Tuning a nanobody against UPF0311 protein D2V17_16940

Our target is the Pseudomonadota UPF0311 protein D2V17_16940: MGISKLAATPSLEHAFSVRLRFPEGPRTRFQPAFSQFTRGFVSVAGGDVYGPQLNGIVVPNSGGDWPMMWASGLIDFEAHYMLETDDGTPIYVHNRGIAYSSPETLRKIEAGEPVAPEDTYLRITPRFEVPAGKHAWLGRTIFVGTAERQGNETQFEYYAVR

Our starting nanobody is: QWQLVESGGGLVQAGGSLRLSCTASGFTVPIDGMGWYRQTAGNEREWVAFISNSGRTNYADSVKGRFTISRDNAKNTVYLQMNSLKPEDTAVYYCAAEVPIPGSPSWDTEYWGQGTPVTVSS

Folding the sequences together gives this model.
Amino acid sequence: MGISKLAATPSLEHAFSVRLRFPEGPRTRFQPAFSQFTRGFVSVAGGDVYGPQLNGIVVPNSGGDWPMMWASGLIDFEAHYMLETDDGTPIYVHNRGIAYSSPETLRKIEAGEPVAPEDTYLRITPRFEVPAGKHAWLGRTIFVGTAERQGNETQFEYYAVR
Amino acid sequence: QWQLVESGGGLVQAGGSLRLSCTASGFTVPIDGMGWYRQTAGNEREWVAFISNSGRTNYADSVKGRFTISRDNAKNTVYLQMNSLKPEDTAVYYCAAEVPIPGSPSWDTEYWGQGTPVTVSS
């Protein structure tokens, strides 16, 4: 029938945006000898944090992303990097995510055909570590988010689950 | 339909030179950068050189000072000038293009040319 009558339906509140910048140049990639995925690595060059509930920068050269990329079209993202708020507070980000491309989307990619954002599933589930103070709420809140690649940058939108 | 068209490979004596070229066409999104890889039998492809859209270059240690990557100002063509060639430079050389796509927030799709063989005789 319906969802449990004793539990509130979760809702999403936009908290802030991150514009993450990557270095120019080739990404590291290789096939591990005893696995069936491709391991990637790209470092984080920097970026900006802005929005109603958080403002600052992505600390330059503070981390990277180490995706596992499967022939099925599944990509499991795992990134680690630092933010610094306008008031100088360090924040550690552990960003996990899932991207999935269907066989038809994979065919388009291989053929060099256009792929729209709706042709892929892409969602992130970041976690934050923060010191005591006005930003501590980040460490006790579940977040989800979206991501969109724009050239050498990626725009992330982070939503608090309420 | 995208294309990466390579040329310039062949047979050359040690100490000699070759110039490889690669022209990209038919891509519907901007190419982030282009580069060269090489492969010998039984081994994985080895990165050789890269040039970004902004013109920054980078080289594998094994070719620094001997190889130069460049691009045509009219664009979409990159060159690999290979000087002071050694027998260990013998390989199939592949052009590669790095292209960002919407479903890849930190990662580029790689597109590969057919490869052009280079043989350096002693």

At the site, the binder's CDR3 lies across target strands bearing R29 and R149 and reaches a helix at target I109. CDR2 meets the target's E24 to P26 loop, and CDR1 sits by target P114. All structures and binding effects here are computed, not measured. Each round mutates the reference, our best design so far, and "position" always refers to the binder.

1. We begin with D to N at position 32, T to S at 109 and E to R at 110. D32 grazes the target, T109 touches target I109, and E110 pairs with target R29. Together, the mutations leave predicted binding about where it was. The serine barely reaches its neighbor and the arginine faces a like charge, perhaps offset by its hydrogen bond to target R27's backbone. We keep the starting design.

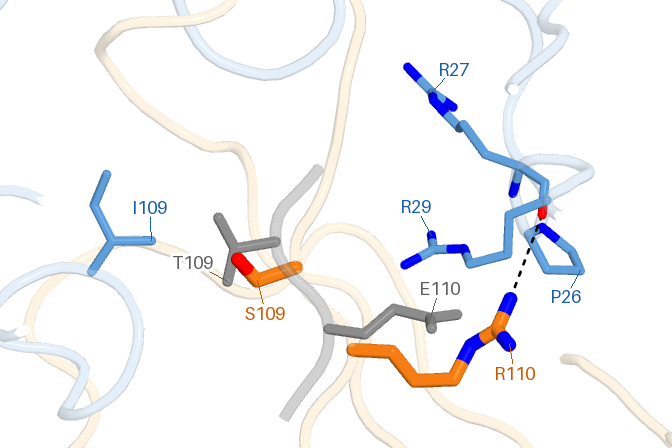
Positions 110 (E to R) and 109 (T to S) near target R27, R29 and I109, with old side chains gray, new ones orange and target residues blue. Here and below, any dashes link polar atoms that lie close in one sampled model; the text follows the consensus of the predictions, so the two can differ.

2. Next come W to F at position 107, nestled against target G40, F41 and M69, and E to Q at 110, salt-bridged to target R29. Applied to the reference, they are predicted to favor binding, and both carry forward. F107 adds target V42 and P67, while Q110 hydrogen-bonds to target R29. The smaller ring may fit better, though this round cannot separate the two mutations.

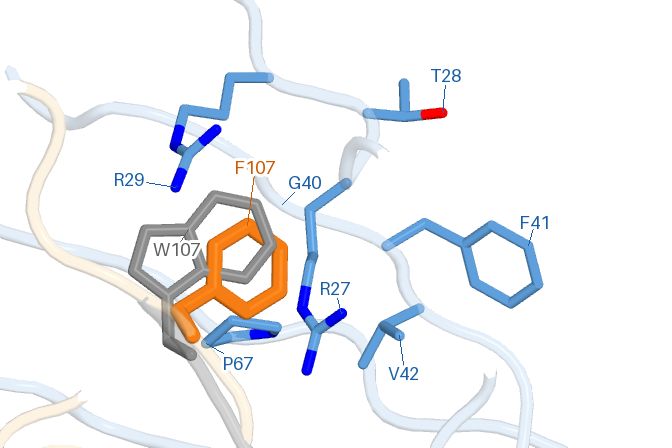
W to F at position 107, among target G40, F41, V42 and P67.

3. Now take D to Y at position 32, S to Q at 52 and P to H at 102. D32 grazes target N152, S52 hydrogen-bonds to target E24, and P102 rests on target V115 to P117. The predicted advantage goes to the reference. Y32 finds no steady partner, Q52 loses the hydrogen bond, and H102 trades target V115 for R149's backbone. Either loss could matter.

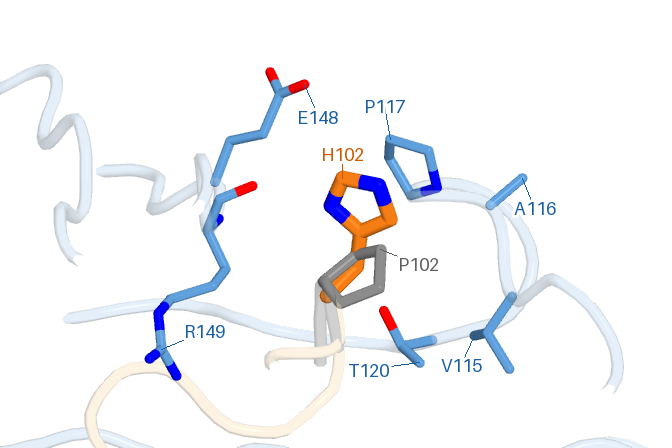
P to H at position 102, near target V115, P117 and R149.

4. In CDR2, S to Q at position 52 and S to G at 54 replace two serines hydrogen-bonded to target E24. This variant is predicted to underperform the reference. Both bonds vanish, as does binder E98's salt bridge to target R29. The target's carboxylate probably needs well-placed donors.

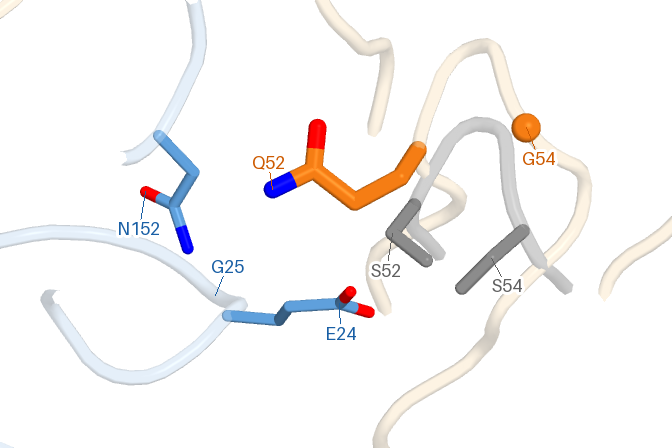
Positions 52 (S to Q) and 54 (S to G) beside target E24.

5. We try S to K at position 54, P to L at 100 and G to L at 103. S54 bonds to target E24, P100 touches target R149 and G151, and G103 skims target I75. Predicted binding shifts sharply for the worse. K54 hardly reaches its partner, L100 loses target G151, and L103 meets target L106 and I109. Replacing proline and glycine may reshape CDR3.

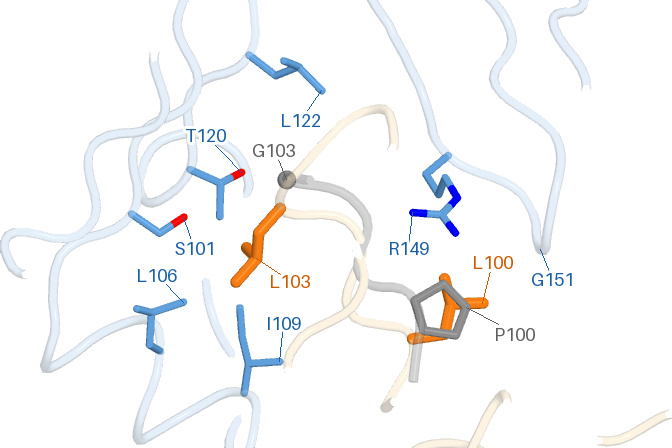
Positions 103 (G to L) and 100 (P to L) near target L106, I109 and R149.

6. Consider S to D at position 104, whose backbone bonds to target R149, and Y to D at 111, which contacts target I109 and G112. In the model, the pair disfavors binding. D104 loses that bond and sits against target I75, while D111 has no stable contact. Charge beside a hydrophobic residue and the missing ring are both plausible costs.

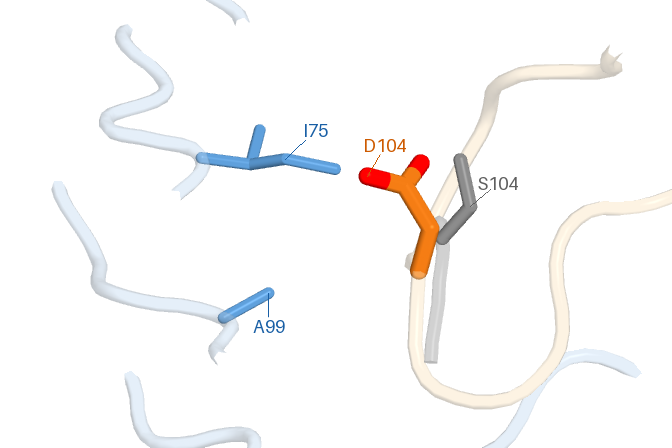
S to D at position 104, near target I75 and A99.

7. Next are V to I at position 29, D to T at 108 and Y to F at 111. The old residues touch target P114, salt-bridge to target R149 and hydrogen-bond to target I109, respectively. The prediction is roughly a tie, so the reference stays. I29 adds target G112, T108 hydrogen-bonds to target R29, and F111 lies against target E110 and G112, possibly balancing the lost bonds.

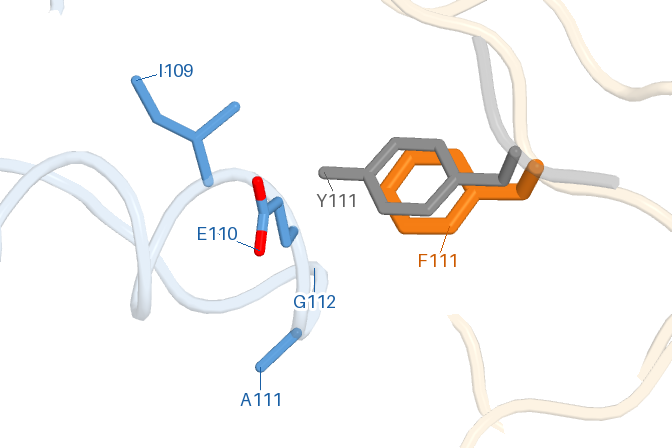
Y to F at position 111, beside target I109 through G112.

8. Here we have S to T at position 54, P to L at 102 and Q to F at 110, replacing partners of target E24, V115 to P117, and R29, respectively. The variant is predicted to fall far short of the reference. It cannot be placed reliably on the target, so contacts cannot tell us why.

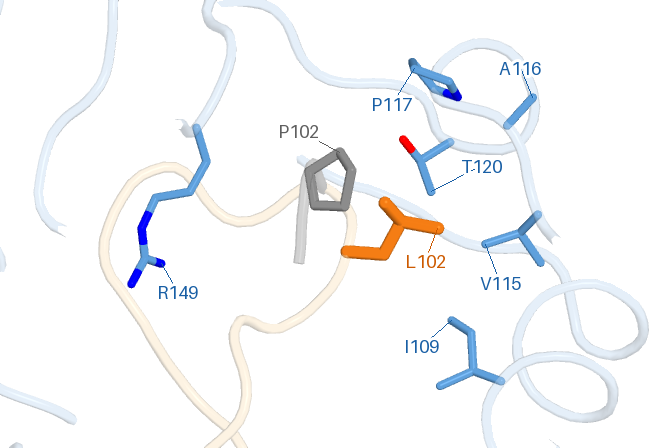
P to L at position 102, with target V115, A116 and P117.

9. We turn to T to S at position 28, S to T at 52 and R to K at 56. T28 bonds to target G112, while S52 bonds to target E24 and R56 brushes it. Predicted binding is essentially unchanged, and the reference stands. S28 bonds through its backbone, T52 keeps the hydrogen bond, and K56 stays marginal. Similar chemistry seems to do similar work.

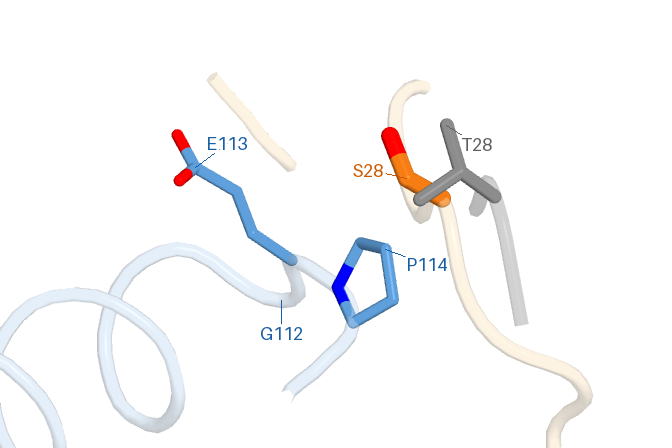
T to S at position 28, near target G112 and P114.

10. Now come D to N at position 32, S to R at 54 and R to K at 56. D32 grazes target N152, and the other two adjoin target E24. The set favors predicted binding and becomes the reference. N32 bonds to target G151's backbone, R54 salt-bridges to target E24, and K56 leans against that glutamate. Charge pairing may help, although no mutation is isolated.

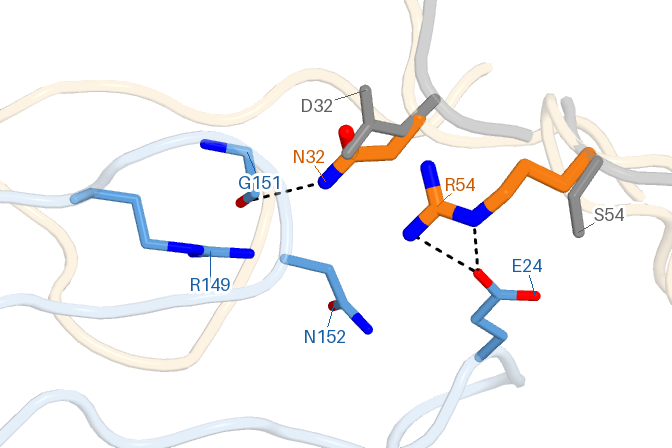
Positions 32 (D to N) and 54 (S to R) with target E24 and G151.

11. Take T to D at position 28, P to D at 105 and D to S at 108. T28 bonds to target G112, P105 sits on target F77 and L122, and D108 pairs with target R149. The reference holds a large predicted advantage. No dependable pose emerges, but putting charge on a hydrophobic patch is a reasonable suspect.

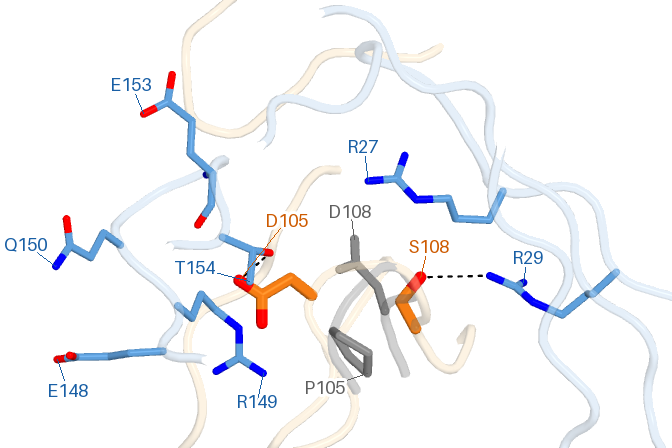
Positions 105 (P to D) and 108 (D to S) with target R29, R149 and T154.

12. We try P to Y at position 105, S to Q at 106 and D to W at 108. Their old contacts include target F77 and L122, F22 and D65, and R149, respectively. This binder is predicted to greatly underperform the reference. Y105 and Q106 make new hydrogen bonds, but Y105 leaves target L122 and W108 lacks the salt bridge. The added bulk may distort a snug loop.

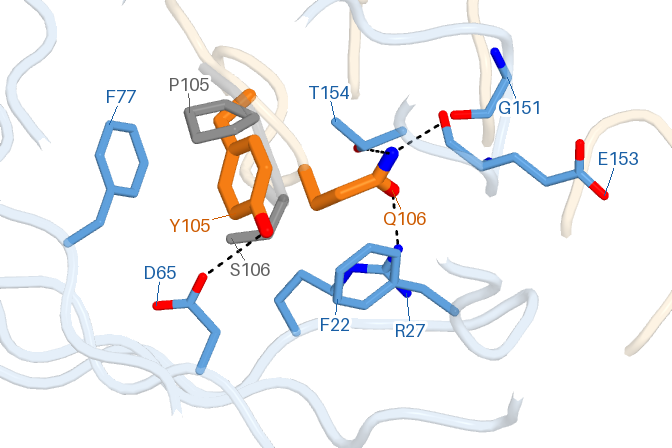
Positions 105 (P to Y) and 106 (S to Q) near target F22, D65 and F77.

13. Next are N to D at position 32, bonded to target G151, and Q to R at 110, resting on target R29. Modelled binding shifts unfavorably. D32 pairs with target R149, while binder S104 loses its bond there. R110 again bonds to target R27 and faces R29. Repulsion may contribute, though round 1 tolerates it in another setting.

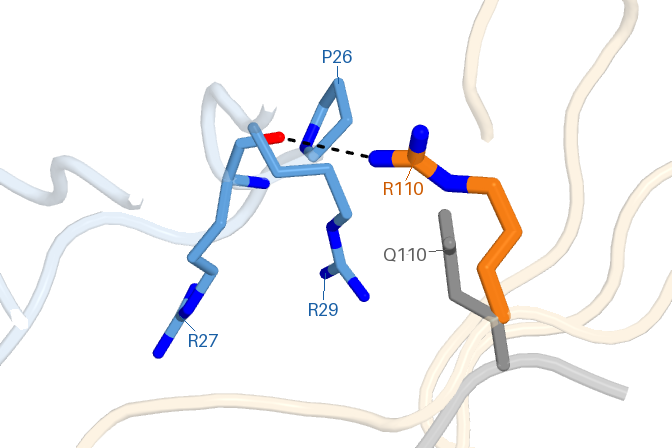
Q to R at position 110, beside target R27 and R29.

14. Consider T to K at position 28, V to S at 29 and N to F at 58. T28 bonds to target G112, V29 has no steady partner, and N58 touches target P26. The trio is predicted to favor binding, and we carry it forward. K28 rests on target P114, S29 grazes it, and F58 covers target E24 to P26. That broader aromatic contact may contribute.

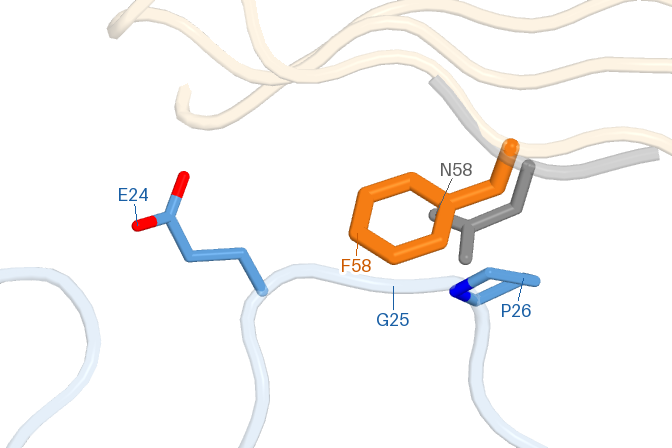
N to F at position 58, beside target E24, G25 and P26.

15. Now we make F to W at position 107, whose neighbors include target V42 and P67, and T to S at 109, against target I109. The computed advantage lies with the reference. W107 trades target V42 for T28, and S109 makes only glancing contact. Since S109 also appears in round 1's tie, this and round 2 suggest a preference for phenylalanine.

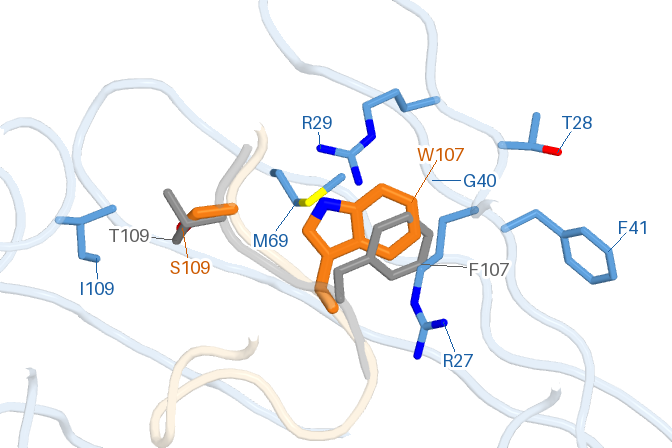
Positions 107 (F to W) and 109 (T to S) near target F41, M69 and I109.

16. Here are S to H at position 52, F to M at 58 and P to M at 102, replacing partners of target E24, E24 to P26, and V115 to P117, respectively. The variant trails the reference in predicted binding. H52 loses the hydrogen bond and M58 keeps only target P26, losses that may outweigh M102's added contact with target E148.

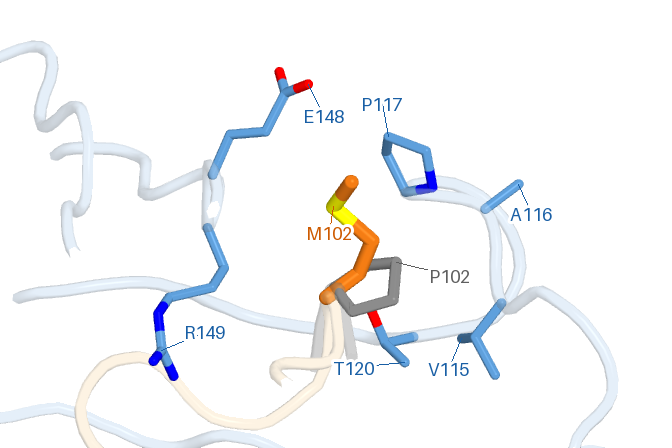
P to M at position 102, near target V115, P117 and E148.

The best design comes from round 14 and includes the mutations of rounds 2 and 10. It is predicted to bind far better than the start, with a confidently modelled interface: QWQLVESGGGLVQAGGSLRLSCTASGFKSPINGMGWYRQTAGNEREWVAFISNRGKTFYADSVKGRFTISRDNAKNTVYLQMNSLKPEDTAVYYCAAEVPIPGSPSFDTQYWGQGTPVTVSS

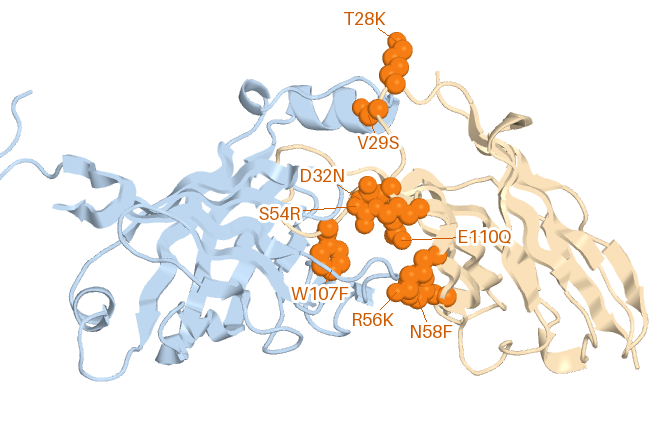
The final complex, with the target pale blue, the binder pale orange and mutated side chains as orange spheres.

So what does this target want? Because the mutations come in groups, these preferences are inferences. In CDR3, the predictions favor keeping P100, P102 and G103, a compact P105 on target F77 and L122, small serines at 104 and 106, and phenylalanine at 107. They favor neutral glutamine at 110 beside target R29 and a ring at 111. Binder D108 pairs with target R149, though threonine appears tolerable.

Outside CDR3, they favor a small hydroxyl at 52 and arginine at 54 for target E24, phenylalanine at 58 joining binder W47 and F50 around target P26, and asparagine at 32 for target G151. They argue against large side chains at 52, acids at 104, 105 or 111, and extra bulk in the CDR3 turn, even when it adds contacts.